A protein surface that mixes exposed leucine, isoleucine and aromatic side chains with charged and polar groups poses a double problem: a binder must cover the nonpolar atoms without leaving buried polar groups unpaired. The surface here is a largely helical site on a helix-turn-helix transcriptional regulator from Clostridium cochlearium, and the binder is an antibody Fv. All structures and binding outcomes described are computed predictions, not measurements.

Target sequence: MLSQEKMKFLRILHGISQKELAKEIGCTRNHISMVENRNNVCTEDFYNKYIKAIYKISSAKNEVIEDKVAEVQTELKNIKNK

Starting design: VH: EVQLVESGGGLVKPGGSLKLSCTASGFGFKDYLMSWVRQTPEKRLEWVAFISKKEDYQYYPDTVKGRFTISRDNAENTLYLQMSSLKSEDTAIYYCARQLSPYKDYWGLGTTLTVSS VL: DIQMTQSPSSLSASLGGRVTITCKASQDLRYMLAWYQHKPGKGPRLLIHYRNNLPPGIPSRFSGSGSGRDYSFSISNLEPEDVATYYCLQLLDWISFGAGTKLELK

Predicted structure:
Amino acid sequence: MLSQEKMKFLRILHGISQKELAKEIGCTRNHISMVENRNNVCTEDFYNKYIKAIYKISSAKNEVIEDKVAEVQTELKNIKNK
Amino acid sequence: EVQLVESGGGLVKPGGSLKLSCTASGFGFKDYLMSWVRQTPEKRLEWVAFISKKEDYQYYPDTVKGRFTISRDNAENTLYLQMSSLKSEDTAIYYCARQLSPYKDYWGLGTTLTVSS
Amino acid sequence: DIQMTQSPSSLSASLGGRVTITCKASQDLRYMLAWYQHKPGKGPRLLIHYRNNLPPGIPSRFSGSGSGRDYSFSISNLEPEDVATYYCLQLLDWISFGAGTKLELK
């Protein structure tokens, strides 16, 4: 099992909010926060749900929206500078 | 066009320090996770540092932890890597990388660090 | 501390052909693996991440497969622009790369 600090890094690396992850697992955002910050234990069952949810969200996530927003902001800046 | 331009590489003796910079343009820099990745002379690739959008989280592998510090200036669209206690093993081309989860889709051309007596 | 064993270290193949590169991890990756292409004078490019997800603009002749500790990457209908070094990358326990596979054309 990854350490609880490494679990937090895994979630951040994959661009997933605590709220998104909690929704997929079926727990509260606060529960995610307490586990990641070592304020609660991480059971093997919870760990497996956590990792499975990271994969499921990441493989299905639509990153085009975030990238498209950045492109639009750049285009608007270029128009303004004309 | 998206651009990431690294600078600050050079020749340093063991035990020395150096600060790398990466200037970003053509995208909303503050909205992206950023990393430093290096390629060794043996052509291996290694992640060496990671920083969140708001600079509230940084992560380092054990090989550089305590010696390297990643930081960012979102007002100046610039990413930094402060390196100290440099070793010959730190010799590499250092790339600035933009991360879009699940895609890491933009890397700069790199800047070269050589650590040699 | 996940170790990645990538093979072969180099290979040579003909235009229009097919090649397969493999990576074995020291632990189950839970599909958290990616494939990168690196050409001299350019930054690395993501080709595939998580098992077989292709970013926009990556041709379908690139494919990935595998599970657990054992993963494969294939290129079909090889083109001259595919001459590069290819790396696998695990995304589960920090980040670590395979040693790379240099692809050359005959």
């Amino acid at each position: 099992m990854l350490s609880q600090e490494k679990m937090k890094f895994l979630r951040i690396l994959h661009g997933i909010s605590q709220k998104e992850l909690a929704k997929e697992i079926g727990c509260t955002r606060n529960h995610i926060s307490m586990v990641e910050n070592r304020n609660n234990v991480c059971t093997e069952d919870f760990y497996n749900k956590y990792i499975k949810a990271i994969y499921k969200i990441s493989s299905a996530k639509n990153e085009v929206i975030e990238d498209k927003v950045a492109e639009v902001q750049t285009e608007l800046k270029n128009i303004k500078n004309k | 066009e998206v651009q990431l331009v690294e600078s600050g590489g050079g020749l340093v003796k063991p035990g020395g320090s150096l600060k790398l910079s990466c200037t970003a343009s053509g995208f909303g820099f503050k909205d992206y996770l950023m990393s430093w990745v290096r390629q060794t002379p043996e052509k291996r690739l290694e992640w060496v540092a990671f920083i969140s959008k708001k600079e509230d989280y940084q992560y380092y592998p054990d090989t550089v932890k305590g010696r390297f510090t990643i930081s960012r200036d979102n007002a100046e669209n610039t990413l930094y890597l402060q390196m100290s206690s440099l070793k010959s093993e730190d010799t590499a081309i250092y790339y600035c990388a933009r991360q879009l989860s699940p895609y890491k889709d933009y890397w700069g051309l790199g800047t070269t660090l050589t650590v040699s007596s | 501390d996940i170790q990645m064993t990538q093979s072969p270290s180099s290979l040579s193949a003909s235009l229009g052909g097919r090649v397969t590169i493999t990576c074995k991890a020291s632990q189950d990756l839970r599909y958290m693996l990616a494939w990168y292409q690196h050409k001299p004078g350019k930054g690395p490019r993501l080709l595939i991440h998580y098992r077989n997800n292709l970013p926009p603009g990556i041709p379908s002749r690139f494919s990935g497969s595998g599970s657990g500790r054992d993963y494969s990457f294939s290129i079909s209908n090889l083109e001259p622009e595919d001459v590069a070094t290819y790396y696998c990358l695990q995304l589960l326990d920090w980040i670590s790369f395979g040693a790379g596979t240099k692809l050359e054309l005959k």

Numbering runs sequentially along each chain rather than following an antibody scheme. Antibody residues are marked heavy-chain or light-chain, and unmarked residues belong to the target. At the start, heavy-chain aromatics lie against K8, F9, I12 and L13, while the light chain spans parts of the stretches from L2 to H14 and from N48 to S58. Each design is made from, and compared with, the best design so far.

The first design carries heavy-chain Q99->Y in CDR-H3, where the glutamine only grazes L13. It scores above the starting design and is kept. The tyrosine rests against L13, and its ring probably covers this nonpolar side chain better than an amide can.

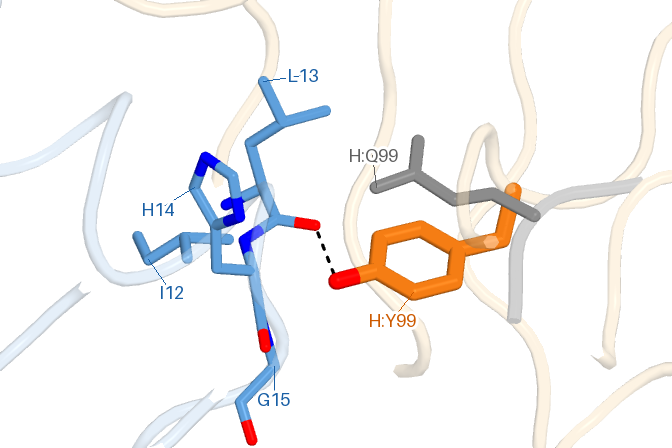
Heavy-chain Q99->Y, with the old side chain in gray, the new one in orange, and target I12, L13, H14 and G15 in blue. Throughout, dashed lines are the polar contacts of just the one model drawn; the discussion ignores those that don't recur across predictions.

Next, heavy-chain P102->G replaces a proline touching N62, and light-chain L92->F replaces a CDR-L3 leucine touching L2 and I51. The predicted effect is positive, and both are carried forward. The glycine forms a backbone-to-backbone hydrogen bond with L13, while the phenylalanine keeps the leucine's partners and adds L10. Loop freedom, fuller nonpolar packing or both could be responsible.

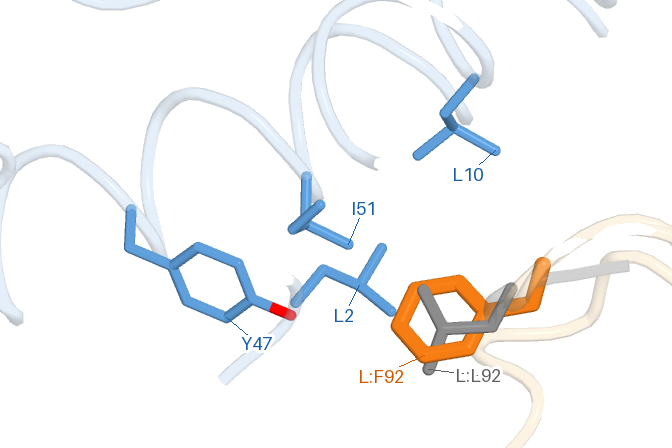
Light-chain L92->F with target L2, L10, Y47 and I51.

Light-chain R30->V and light-chain D93->W remove an arginine lying on I51 and an aspartate that touches L2 and forms a salt bridge with K6. This design scores far below the best design so far. The valine still meets I51 and the tryptophan reaches L2, K6 and F9, but the salt bridge is gone, as is some packing elsewhere on F9, L10 and I12. Leaving the lysine unpaired is a plausible cause, although neither substitution is isolated.

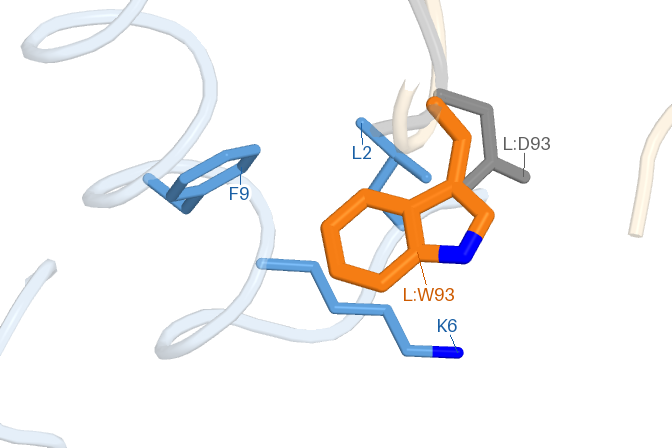
Light-chain D93->W with target L2, K6 and F9.

Light-chain F92->I and light-chain D93->M exchange the ring on L2, L10 and I51 and the aspartate paired with K6. The result is expected to be a much weaker binder and is discarded. The isoleucine meets L10 and Y55 but leaves L2 and I51, and the methionine lies against L2 and K6 without offering a charge. Lost ring packing and the lost salt bridge may both contribute.

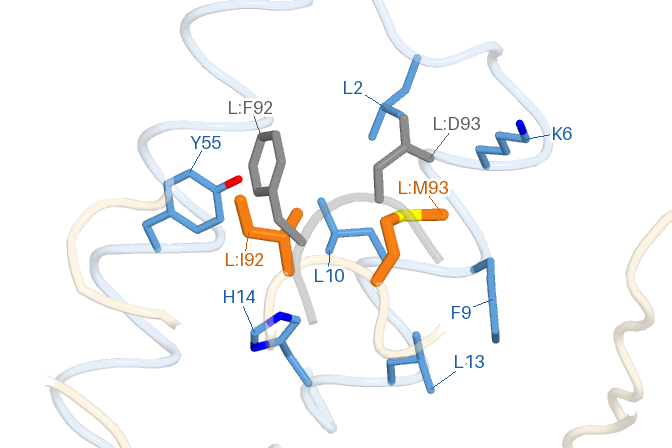
Light-chain F92->I and D93->M near target L2, K6, L10 and Y55, with the old binder laid onto the new pose.

In CDR-L1, light-chain Y31->G removes a ring resting on Y55, and light-chain M32->F replaces a methionine against H14, I54 and Y55. The pair scores above the best design so far and is adopted. The glycine hardly reaches Y55, but the phenylalanine adds L10 to the methionine's partners, and heavy-chain Y57 gains a hydrogen bond to K8. A rigid ring may fill the space between the target helices better, though the glycine could also help.

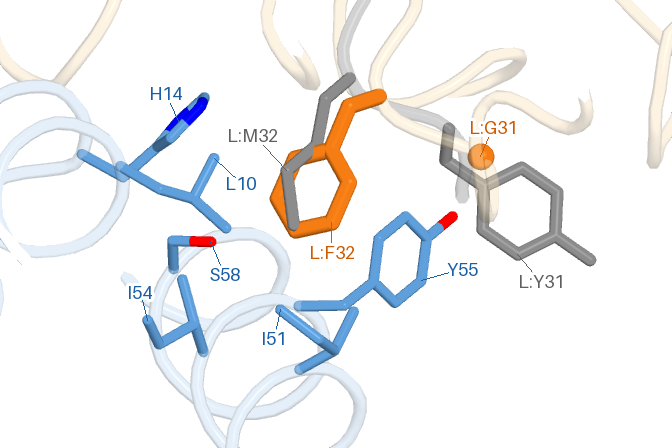
Light-chain M32->F and Y31->G with target L10, H14, I54 and Y55.

Light-chain I95->F, made alone, enlarges a CDR-L3 side chain that sits against F9 and L13. The predicted effect is negative, so the isoleucine stays. The ring touches the same residues, while heavy-chain W47 loses its contact with F9, suggesting that extra bulk crowds a space already filled.

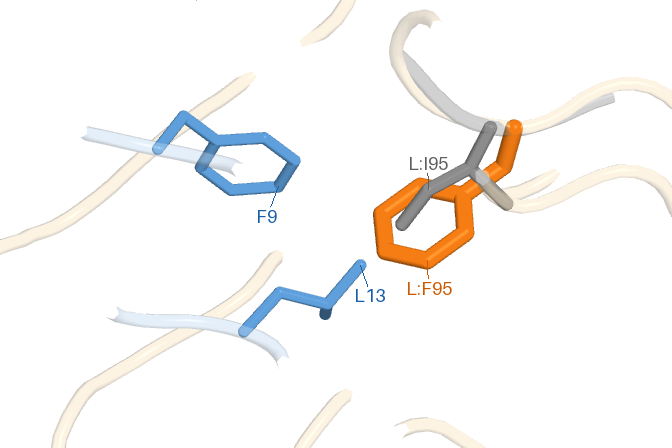
Light-chain I95->F with target F9 and L13.

Light-chain N53->I alters a CDR-L2 asparagine in marginal contact with S59. The design scores about level with the best design so far and is not kept. The isoleucine lies against S59 and E63, polar partners that probably offer little reward for a nonpolar side chain.

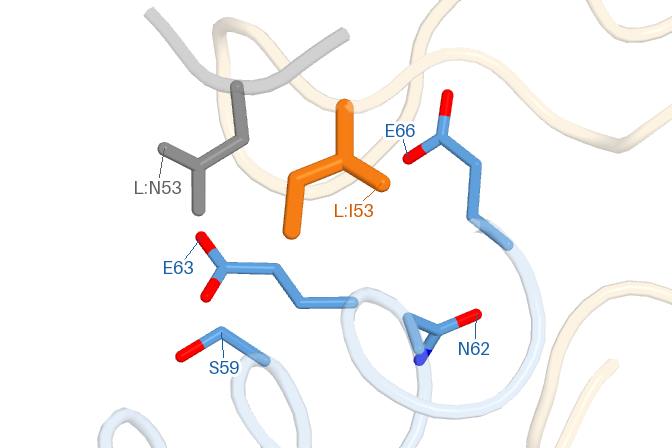
Light-chain N53->I with target S59, N62, E63 and E66.

Heavy-chain K104->F and light-chain N52->S change residues with no lasting target contact. The predicted effect is neutral, and neither is retained. Both new side chains also stay off the target, which may explain the result. Elsewhere, heavy-chain Y99 gains a hydrogen bond to the L13 backbone and heavy-chain F50 loses contact with I12.

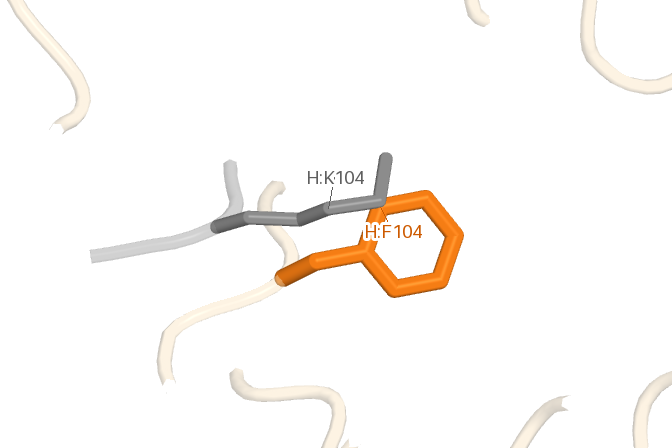
Heavy-chain K104->F, with no target residue close enough to be drawn.

Heavy-chain S101->N, at a serine that brushes L13, is combined with light-chain I95->F, at the isoleucine on F9 and L13. This is expected to be a weaker binder and is set aside. The asparagine only skims L13, H14, K61, N62 and I65, and heavy-chain W47 again loses F9. The phenylalanine is the likely cause, since it has a similar effect alone.

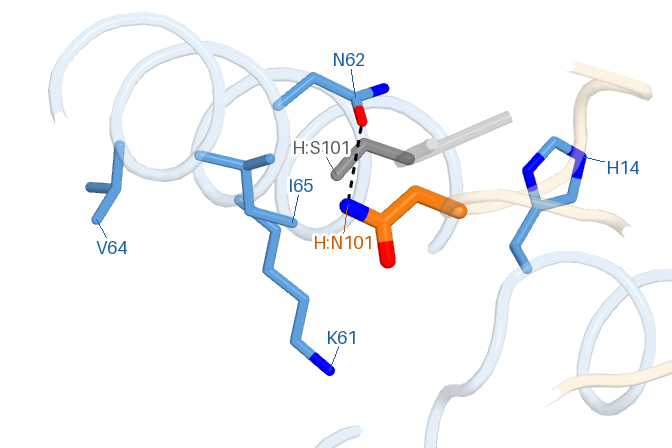
Heavy-chain S101->N with target H14, K61, N62, V64 and I65.

Heavy-chain G26->L and heavy-chain Y106->R fall in CDR-H1 and CDR-H3, at positions that do not consistently reach the target. Predicted binding is essentially unchanged, and the pair is dropped. Neither replacement engages the target, so the interface presumably has little to gain or lose.

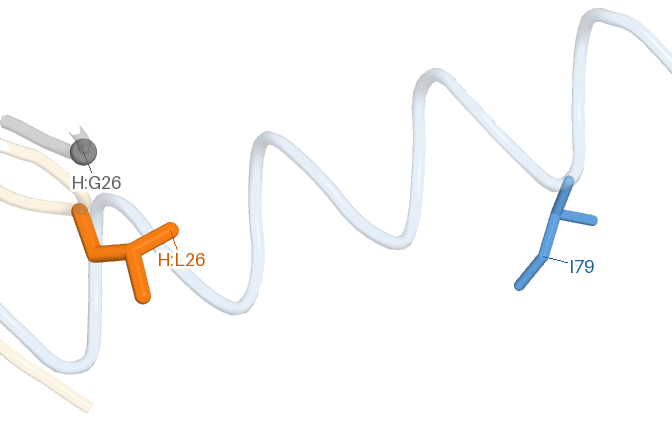
Heavy-chain G26->L with target I79.

Light-chain F92->Y adds a hydroxyl to the ring covering L2, L10 and I51. It scores about the same as the best design so far, and phenylalanine remains. The tyrosine preserves that packing and forms a hydrogen bond with Y47, which may only repay the cost of taking the hydroxyl out of water.

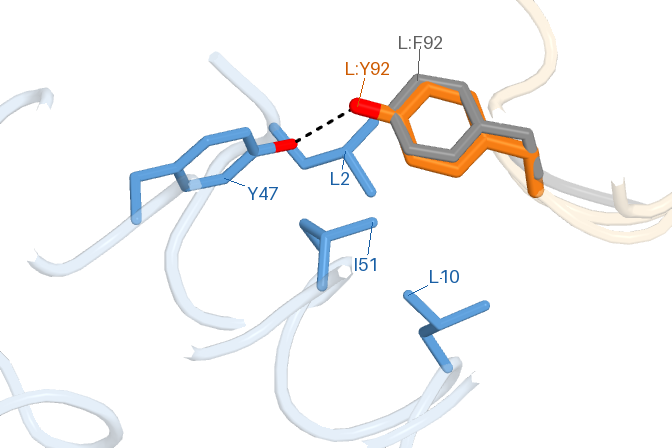
Light-chain F92->Y with target L2, L10, Y47 and I51.

Heavy-chain G102->S changes a glycine that by now has no stable target contact, and light-chain R30->I removes an arginine that lies on I51 and currently hydrogen-bonds to N48. The predicted effect is neutral, and neither is kept. The serine stays clear of the target, and the isoleucine retains I51 without the hydrogen bond. The arginine thus appears dispensable, which points toward light-chain D93->W in the earlier large decline.

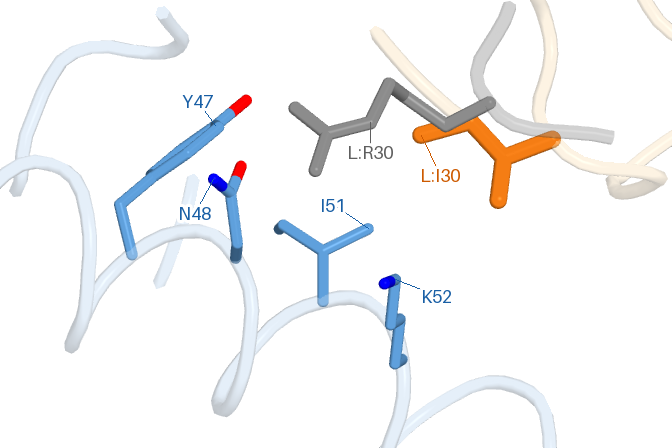
Light-chain R30->I with target Y47, N48, I51 and K52.

Light-chain Y50->M replaces a tyrosine that lies against H14, Y55, S58 and S59, with hydrogen bonds to H14 and S58 and a backbone hydrogen bond to Y55. With it, light-chain F92->D replaces the ring on L2, L10 and I51. The design scores below the best design so far. The methionine keeps the packing without the hydrogen bonds, while the aspartate scarcely reaches L2 and L10. A short, charged side chain probably suits that nonpolar patch poorly, though either substitution could contribute.

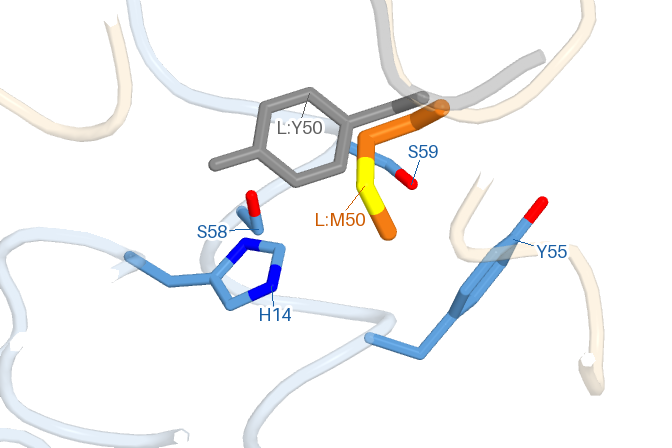
Light-chain Y50->M with target H14, Y55, S58 and S59.

Light-chain F32->Y modifies the ring on L10, H14, I54 and Y55, while light-chain Y50->S shortens the tyrosine bonded to H14 and S58. The predicted effect is strongly negative, and both are rejected. The pose shifts, the serine is out of contact, and the new tyrosine keeps only Y55 while hydrogen-bonding to S59. A hydroxyl in a largely nonpolar space, the loss of the neighboring large side chain, or both may dislodge the antibody.

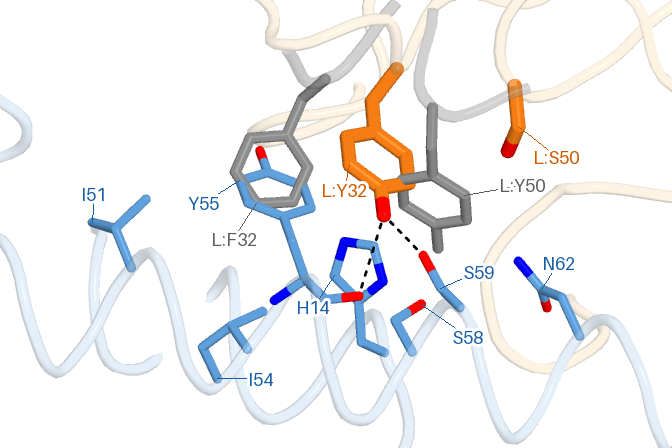
Light-chain F32->Y and Y50->S with target H14, I54, Y55, S58 and S59.

Heavy-chain F50->V removes a CDR-H2 ring from F9, I12 and L13, and light-chain F32->L removes another from L10, H14, I54 and Y55. A much weaker binder is expected, so both rings stay. The valine retains only F9, and the leucine only H14 and Y55. Both replacements are nonpolar, which suggests that size and shape matter at one or both positions.

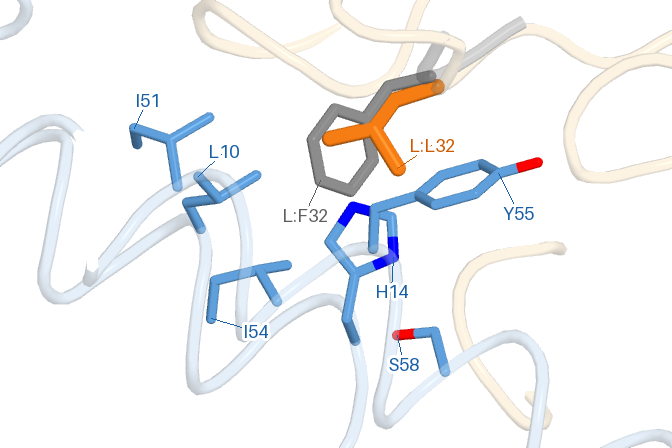
Light-chain F32->L with target L10, H14, I54 and Y55.

Light-chain Y50->M, at the tyrosine bonded to H14 and S58, is now paired with heavy-chain L100->Y, at a leucine lacking steady target contact. The design scores roughly level with the best design so far and is not adopted. The new tyrosine stays off the target, while the methionine lies on Y55, S58 and S59 and keeps the backbone hydrogen bond to Y55. Methionine therefore seems tolerable here, making light-chain F92->D the likelier cause of the decline when those two are combined.

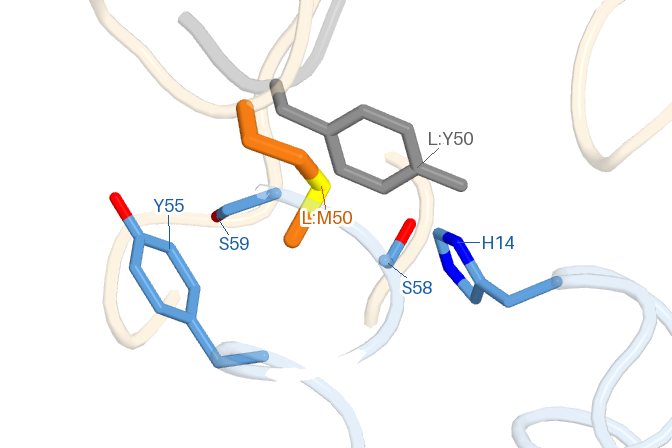
Light-chain Y50->M beside target H14, Y55, S58 and S59.

Heavy-chain Y32->N changes a tyrosine with no persistent target contact, and heavy-chain S101->V changes the serine that brushes L13. The predicted effect is neutral, and neither is retained. The asparagine does not engage the target, whereas the valine settles against L13 and H14. The contacts do not explain why this added packing brings no gain.

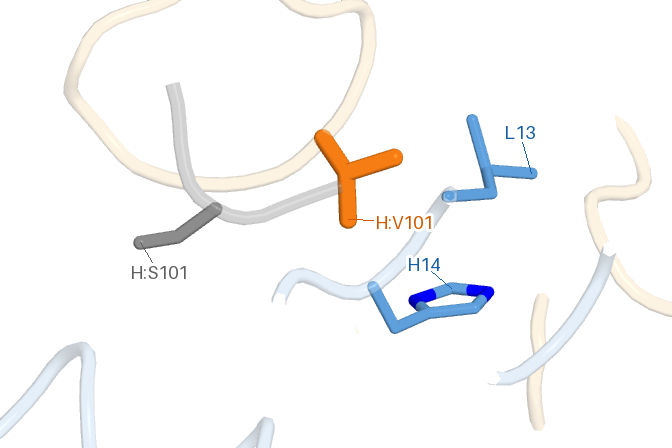
Heavy-chain S101->V near target L13 and H14, with the old binder laid onto the new pose.

The best design overall carries heavy-chain Q99->Y and P102->G together with light-chain Y31->G, M32->F and L92->F. It scores far above the starting design, and its interface is predicted with confidence.

Final design: VH: EVQLVESGGGLVKPGGSLKLSCTASGFGFKDYLMSWVRQTPEKRLEWVAFISKKEDYQYYPDTVKGRFTISRDNAENTLYLQMSSLKSEDTAIYYCARYLSGYKDYWGLGTTLTVSS VL: DIQMTQSPSSLSASLGGRVTITCKASQDLRGFLAWYQHKPGKGPRLLIHYRNNLPPGIPSRFSGSGSGRDYSFSISNLEPEDVATYYCLQLFDWISFGAGTKLELK

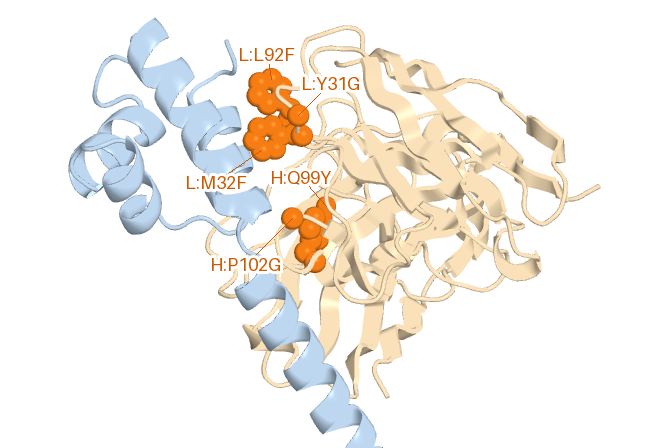
The whole final complex, with the target in pale blue, the binder in pale orange, and side chains that differ from the start as orange spheres.

The predictions favor broad aromatic coverage of this target's nonpolar patches, although much of the evidence comes from paired substitutions. Light-chain position 32 suits phenylalanine against L10, H14, I54 and Y55, and light-chain position 92 suits phenylalanine or tyrosine against L2, L10 and I51. Heavy-chain W47, F50, Y57 and Y59, with light-chain W94 and I95, enclose the patch formed by F9, I12 and L13. Tyrosine is also favored over glutamine at heavy-chain position 99, though its contact with L13 is not a steady feature of the final model. Among the polar contacts, the predictions favor keeping light-chain D93 opposite K6, and a large side chain at light-chain position 50 along Y55, S58 and S59.

The changes to avoid, on the same evidence, are shrinking the central rings, placing a charge at light-chain position 92, trading the aspartate opposite K6 for a nonpolar residue, and enlarging light-chain I95 to phenylalanine. Extra contacts at the polar rim and substitutions that stay off the target bring little predicted benefit.